A phenylalanine sits near the end of a helix close to the C-terminus of our target, the corrinoid adenosyltransferase from Alloprevotella. Around it lie a tyrosine, a lysine and acidic loops. Everything that follows, structures and outcomes alike, is a computer's prediction of binding rather than a measurement.

The target sequence is: MKIYTRSGDKGMTSLANGHRVKKCDDRVEAYGTLDELCSHIGLLAAMCPEELRTNLYDIQRRIFAINGALALLKEPQGLPTAETIEAMEQLIDSVDTSEGRFCGFVLPGGAMPAAQADVCRTVCRRAERAIWRLGDEALPHETMVYINRLSDFFFLFARYLNKFMGSEEIKL

The starting design, a helical minibinder of 67 residues, is: SEEEVDYGFELARQMHAIHQRAAANGATEEDKREVRRLYEEWLKVAHYKEFRPILPAMKRRTEEVLQ

A model of the two together, with the target as the first chain:
């Protein structure tokens, strides 16, 4: 079986349920943006100390499940649950090094994995917007909550990674 | 305190360096002594929430070096 298809040459692509749609379709954009985020998380994981990678792999598995639902997979498995959201919120609290204080704006960057976490944050925000364009019934409510928390995680994880790596942040 | 959390990150960085060397080259007796000392010291501050994300891996990798 060839990896390329000639139907893609006419500006069409296929969803997991076999339906043919235009490549510029909002659903394809949402799916593609989450796929891009997953790749950026893979790059982040490759840069991270090994001690921090397991949580990133778990996030990638959730994104794969969410993309299945976006591609209209009939019975998507592994979507975020209330327990998944609670675990994410606990992770967010753990990586929050501010101790509840606003310490001013910082320039994104520092250690390489921190800079990449900020890339993940911005792509995650773009994915969230693309998903909202599909309407409030495109994904289960808990999945939308998870995606929203995920951008908060990447913001704080970037700060956490600079602490872990011993890199100072540039304040604005 | 913030000072204790900063100290915990410094210890974590030192342990990470040993874990990496030991994984690449095998653990020396000095690696085992140093990682044991650092881990025992780190445990005094590991109750802070900032270390929850790395605690399981830090324990596992330290045990791997000590074997």
């Amino acid at each position: 079986m060839k990896i390329y298809t000639r139907s893609g040459d006419k500006g069409m692509t296929s969803l997991a349920n076999g339906h043919r749609v235009k490549k510029c379709d909002d659903r394809v954009e949402a799916y593609g943006t989450l796929d891009e985020l997953c790749s950026h998380i893979g790059l982040l994981a490759a840069m991270c100390p090994e001690e921090l990678r397991t949580n990133l792999y778990d996030i990638q598995r959730r994104i794969f499940a969410i993309n299945g639902a976006l591609a209209l997979l009939k019975e998507p498995q592994g979507l975020p649950t209330a327990e998944t959201i609670e675990a994410m919120e606990q992770l967010i609290d753990s990586v929050d090094t501010s101790e509840g204080r606003f310490c001013g704006f910082v320039l994104p960057g520092g250690a390489m994995p921190a800079a990449q976490a900020d890339v993940c944050r911005t792509v995650c925000r773009r994915a969230e917007r693309a998903i909202w364009r599909l309407g409030d019934e495109a994904l289960p409510h808990e999945t939308m909550v998870y995606i929203n928390r995920l951008s908060d995680f990447f913001f704080l994880f970037a700060r956490y990674l600079n602490k872990f790596m011993g890199s100072e942040e540039i304040k604005l | 305190s913030e000072e204790e959390v900063d100290y915990g990150f410094e210890l974590a960085r030192q342990m990470h360096a040993i874990h990496q060397r030991a994984a690449a080259n095998g653990a020396t007796e000095e690696d085992k002594r140093e990682v044991r000392r650092l881990y025992e010291e780190w445990l005094k501050v590991a109750h802070y929430k900032e270390f929850r994300p790395i605690l399981p891996a830090m324990k596992r990798r330290t045990e791997e070096v000590l074997q």

The model finds no convincing way to dock this design. Each mutant is built on the reference, meaning the best design so far, and compared with it. Mutations are always in the binder.

The first mutant combines His16→Arg, Pro53→Ile and Ile54→Val, and it outperforms the start in silico by a wide margin. A defined complex appears. Arg16, in helix 1, lies against the target's Pro49, Glu51 and Phe164. In helix 3, Ile53 meets the target's Leu52, Leu91 and Tyr160, while Val54 meets Glu51, Leu52 and Phe164. Both helices thus close around the phenylalanine, although the credit cannot be divided among the mutations. This becomes the reference.

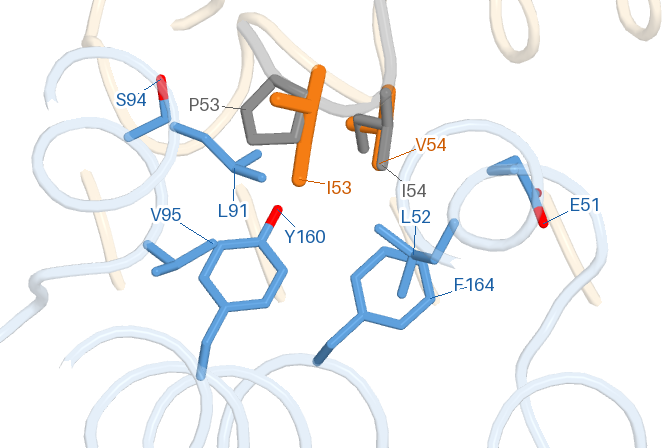
Pro53→Ile and Ile54→Val near the target's Leu52, Leu91, Tyr160 and Phe164, with old side chains gray, new ones orange and target residues blue. Each close-up shows one of several predicted models, with close polar atoms joined by dashes; the text counts only contacts that most of the models share.

With Arg13→Lys and Arg16→Lys, the modelled interaction gets much weaker, and the docking becomes uncertain. In the reference, Arg13 hydrogen-bonds to the backbone of the target's Lys163 and rests on Phe164, Met165 and Gly166. Lysine keeps the charge but lacks the flat guanidinium group, so shape and hydrogen bonding probably matter at one or both positions.

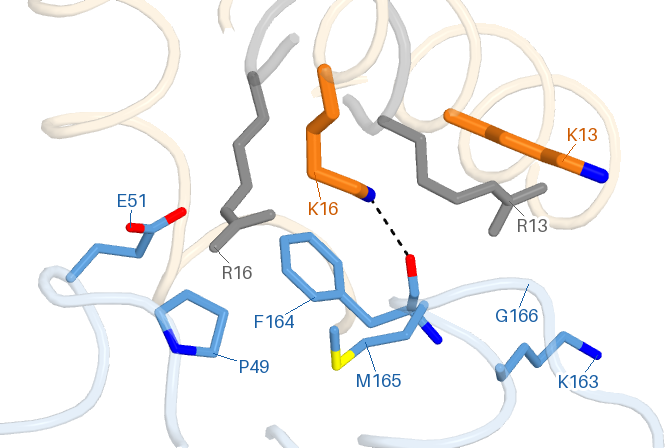
Arg13→Lys and Arg16→Lys beside the target's Pro49, Glu51 and Lys163 to Gly166.

Ile18→Val with Tyr48→Lys gives a predicted gain. Neither position, in helix 1 and a loop respectively, touches the target consistently before or after, and the binder's Ile53 actually loses its contact with the target's Leu91. The contacts do not explain the improvement, but both mutations are carried forward.

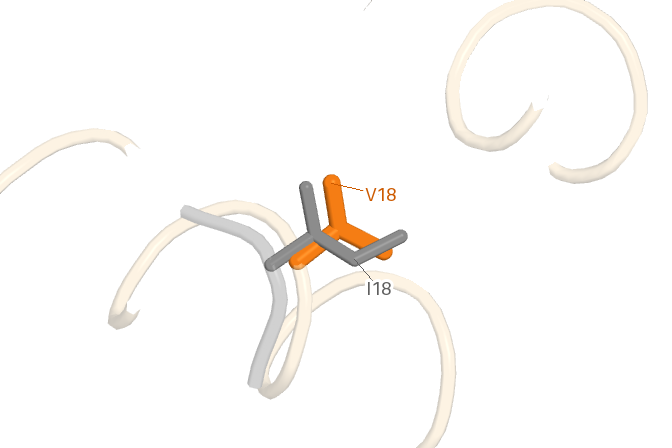
Ile18→Val, with no target residue near enough to draw.

Ile53→Ser, on its own, is predicted to be very harmful. The isoleucine had covered the target's Leu52 and Tyr160, and with serine there is no reliable complex. A small hydroxyl side chain presumably cannot fill or shield that hydrophobic patch.

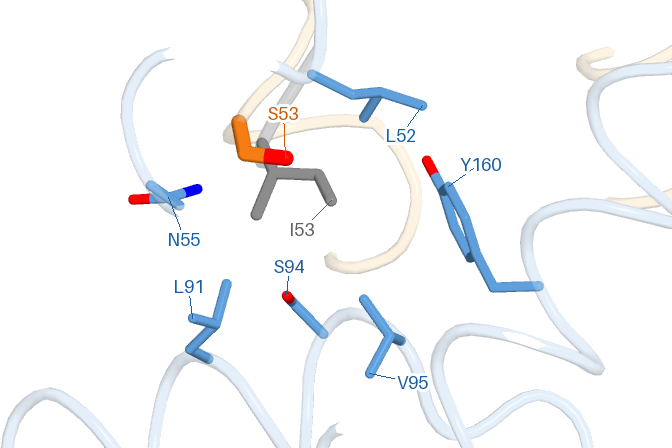
Ile53→Ser among the target's Leu52, Leu91, Val95 and Tyr160.

Reverting two earlier changes, Ile53→Pro and Val54→Ile, yields what is expected to be a much weaker binder. Pro53 touches the target's Ser94 instead of Leu52 and Tyr160. Ile54 keeps the same partners as valine, though the binder's Met58 comes off the target's Glu51. Proline is the likelier culprit, and Arg16 evidently cannot make up for the pair.

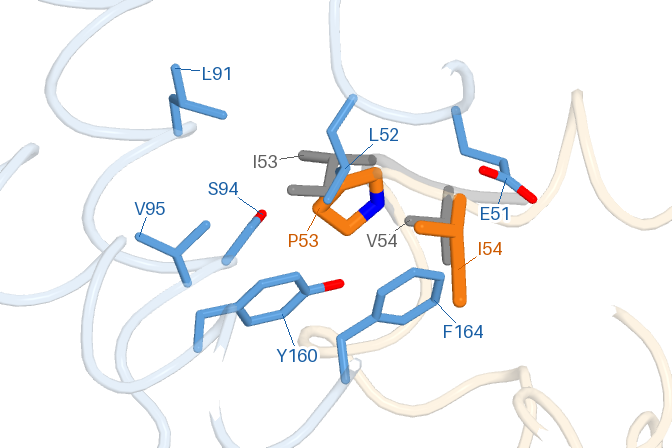
Ile53→Pro and Val54→Ile with the target's Glu51, Leu52, Ser94, Tyr160 and Phe164.

The mutant carrying Glu2→Gln, Gln20→Asp and Ile53→Pro underperforms badly in silico. Proline again leaves the target's Leu52 and Tyr160, this time for Leu91 and Ser94. Neutral Gln2 gives up a salt bridge to the target's Arg101, and the binder's Asp6 loses its own to Lys163, while position 20 stays clear of the interface. New contacts from the binder's Arg16 and Lys49 apparently do not compensate.

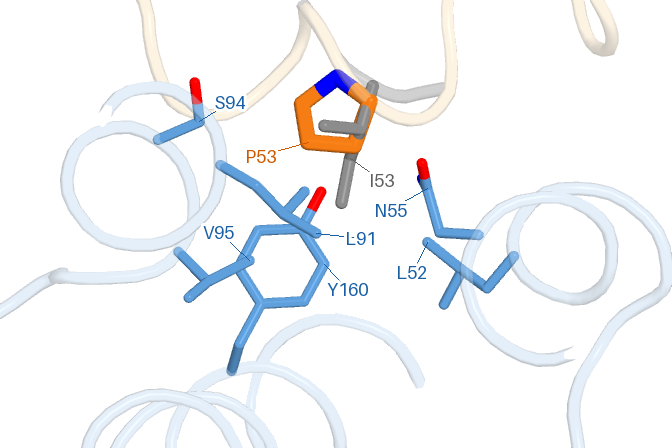
Ile53→Pro near the target's Leu52, Leu91, Ser94 and Tyr160.

Glu2→Lys, Phe9→Leu and Ala12→Ser together bring a large predicted loss, leaving no dependable binding mode. The binder's Phe9 had nestled among the target's Thr97, Tyr160, Lys163 and Phe164, where leucine would offer less surface and no aromatic ring. Lys2 reverses a charge that paired with the target's Arg101, and Ser12 adds polarity where alanine grazed Phe164. Any of these could contribute.

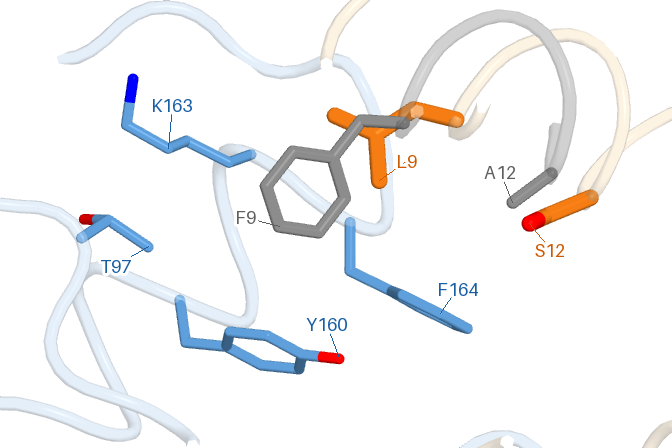
Phe9→Leu and Ala12→Ser facing the target's Thr97, Tyr160, Lys163 and Phe164.

Pro56→Asp is predicted to be helpful and joins the reference. Neither residue makes a lasting contact with the target, so the effect looks indirect. Proline lacks the amide hydrogen a helix uses for its backbone bonds, and replacing it may steady the stretch of helix 3 that presents Ile53 and Val54.

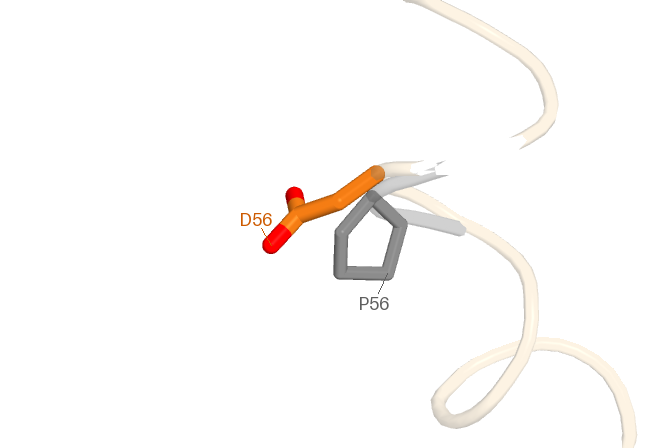
Pro56→Asp, with no target residue within drawing range.

The modelled interaction weakens sharply with Glu2→Arg, Arg16→Lys and Ala57→Gly. In the current reference, Arg16 forms a salt bridge with the target's Glu51, whereas Lys16 keeps only the contact with Phe164. Gly57 hardly reaches Glu51, which alanine had leaned on, and the binder's Met58 moves from Glu51 to Phe164. Arg2 retains a backbone hydrogen bond to the target's Glu99 but brings positive charge near Arg101. The loosened hold on Glu51 and this repulsion are both plausible causes.

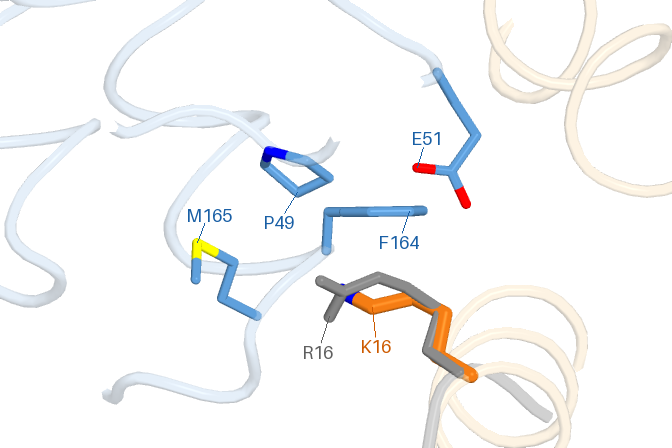
Arg16→Lys beside the target's Pro49, Glu51, Phe164 and Met165.

Tyr7→Arg is predicted to be harmless, with no real gain either, and the reference stays as it is. This helix 1 position does not engage the target with either side chain, which probably explains why such a different residue is tolerated.

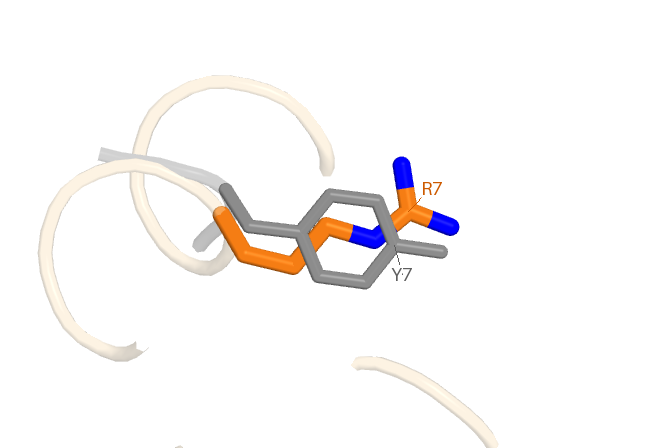
Tyr7→Arg, with no target residue close enough to show.

Ile53→Asp makes for a far weaker binder in the prediction. As with serine, the model can no longer place the binder with confidence. Setting a carboxylate against the target's Leu52 and Tyr160 would mean stripping it of water while also giving up hydrophobic packing.

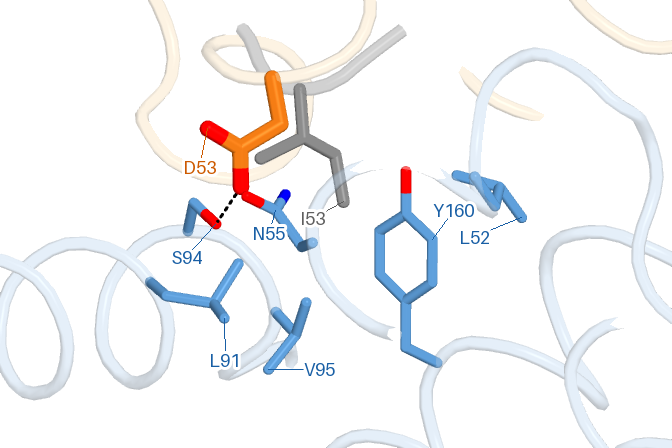
Ile53→Asp among the target's Leu52, Leu91, Val95 and Tyr160.

Glu2→Asp, Glu50→Phe and Val54→Tyr are predicted to be very harmful in combination, and no settled complex remains. Tyrosine may be too bulky for the space valine occupies between the target's Glu51, Leu52 and Phe164. The binder's Glu2 and Glu50 had used their backbones to hydrogen-bond to the target's Glu99 and Tyr160, so the part their side chains play is harder to judge.

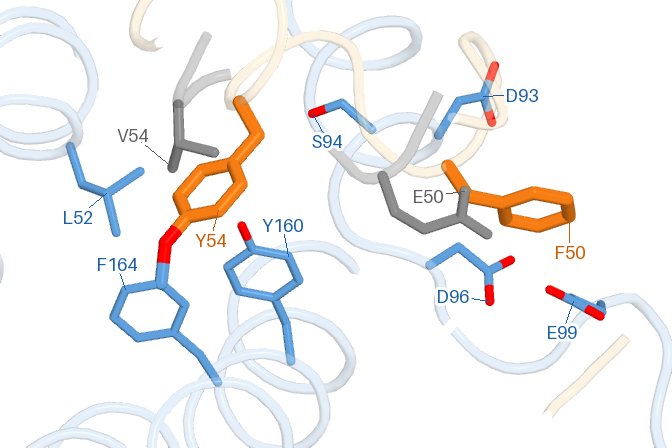
Val54→Tyr and Glu50→Phe near the target's Leu52, Asp96, Tyr160 and Phe164.

A large predicted loss follows from Arg61→Leu alone. This helix 3 arginine forms salt bridges with the target's Glu50 and Glu51, while leucine merely brushes Glu51. The damage spreads: the binder's Arg16 and Met58 no longer pack against Glu51, and Val54 parts from Phe164. The charge pairing seems to hold neighbouring parts of the interface in place.

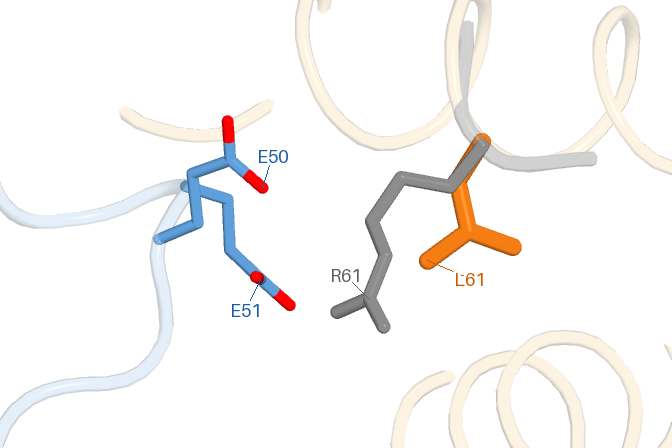
Arg61→Leu opposite the target's Glu50 and Glu51.

Combining Glu2→Ala, Val54→Ala and Arg61→Leu also greatly underperforms the reference in silico, and here no clear docking survives. Leu61 is already costly by itself. Alanine at 54 would additionally leave a gap against the target's Leu52 and Phe164, though its share cannot be separated from that of Ala2.

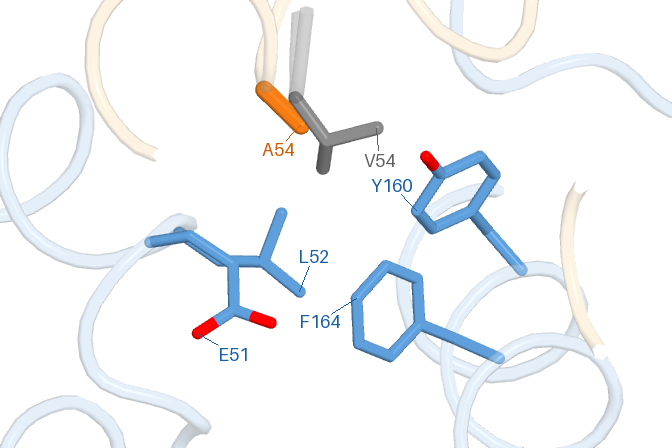
Val54→Ala with the target's Glu51, Leu52, Tyr160 and Phe164.

With Gln20→Asp, Ile53→Pro and Leu55→Lys, the design is expected to be a weaker binder. Positions 20 and 55 have no persistent target contacts in either form. Pro53 once more trades the target's Leu52 and Tyr160 for Ser94, which is the likely cost, even though the backbone of the binder's Lys49 gains a hydrogen bond to Ser94.

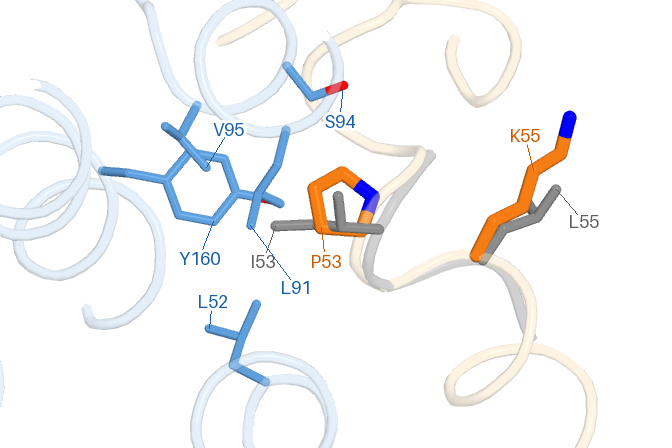
Ile53→Pro and Leu55→Lys, shown with the target's Leu52, Ser94 and Tyr160.

For Glu2→Val, Glu50→Arg and Phe51→Val, the modelled interaction gets far weaker. The binder shifts on the target. Its position 50 loses the backbone hydrogen bond to Tyr160, and Arg50 and Val51 only skim the target's Ser94, while Val2 packs against Glu99 instead of hydrogen-bonding to it. The binder's Arg13 slips off Phe164 and Met165, and Arg16 off Pro49, suggesting that the start of helix 3 may help position the whole binder.

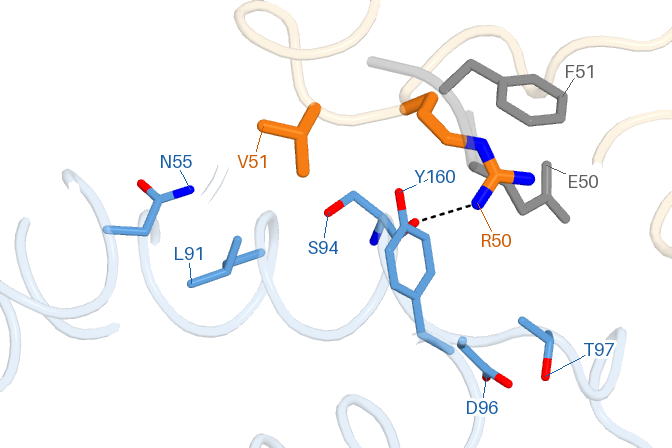
Glu50→Arg and Phe51→Val near the target's Ser94, Asp96, Thr97 and Tyr160.

Phe9→Trp, Glu50→Phe and Ala57→Gln produce a heavy predicted loss, with no trustworthy placement of the binder. All enlarge a residue at the interface. Tryptophan may crowd the target's Tyr160 and Phe164, and glutamine may not fit where alanine lies against Glu51. Phe50 has now appeared twice without a defined complex, but never alone.

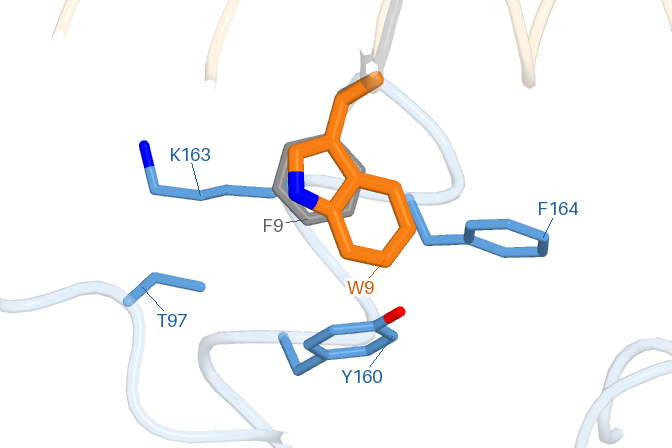
Phe9→Trp, overlaid on the reference's pose, with the target's Thr97, Tyr160, Lys163 and Phe164.

The mutant with Ala12→Thr, Gln20→Asp and Leu55→Lys outperforms the reference in silico and replaces it. Threonine packs against the target's Phe164, which alanine only just reached, while Asp20 and Lys55 remain off the interface. The fuller contact is an appealing explanation, but Thr12 is never tested alone. Since Asp20 and Lys55 also accompanied Pro53 in a losing mutant, this result supports blaming the proline there.

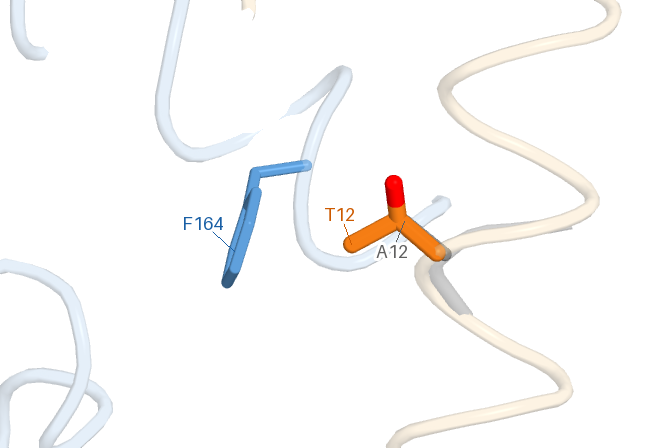
Ala12→Thr next to the target's Phe164.

That mutant is the best design overall, with a confidently modelled interface and far stronger predicted binding than the start. It carries Ala12→Thr, His16→Arg, Ile18→Val, Gln20→Asp, Tyr48→Lys, Pro53→Ile, Ile54→Val, Leu55→Lys and Pro56→Asp.

Its sequence is: SEEEVDYGFELTRQMRAVHDRAAANGATEEDKREVRRLYEEWLKVAHKKEFRIVKDAMKRRTEEVLQ

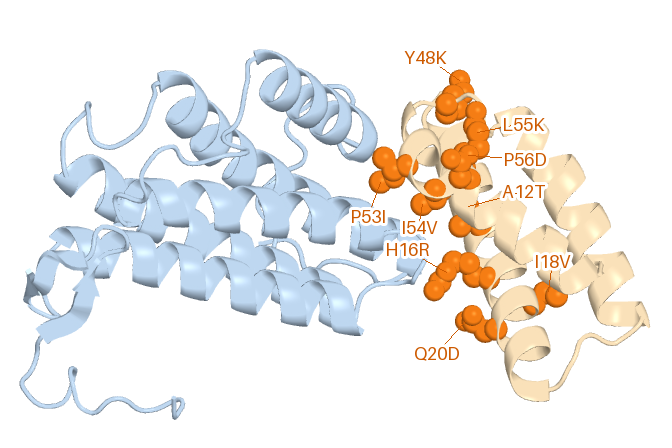
The whole final complex, with the target pale blue, the binder pale orange and side chains that differ from the start as orange spheres.

The predictions favor a binder that surrounds the target's Phe164 and Tyr160 with closely fitted side chains. The firmest requirement is a hydrophobic residue such as isoleucine at binder position 53, covering the target's Leu52 and Tyr160. Phenylalanine at 9, threonine at 12 and valine at 54 complete the packing around Phe164, although those preferences rest on combined mutations.

Around this core, they favor charges that complement the target. The binder's Arg61 pairs with the target's Glu50 and Glu51 and is the best-supported case, reinforced by Arg60 on Glu50 and Arg16 on Glu51, with Ala57 and Met58 packed alongside. The binder's Arg13 reaches the backbone of the target's Lys163, and Asp6 pairs with that lysine's side chain. At the start of helix 3, the binder's Lys49, Glu50 and Arg52 hydrogen-bond to the target's Asp93 and Asp96, Tyr160 and Ser94, respectively.

The predictions argue against serine, aspartate or proline at binder position 53 and against losing the charge at 61. More tentatively, they disfavor lysine for the helix 1 arginines, marked size changes at 9, 54 or 57, and replacing the binder's Glu2 or Glu50. Away from the interface there is more freedom, and aspartate in place of the helix 3 proline at 56 improves predicted binding without a steady target contact of its own.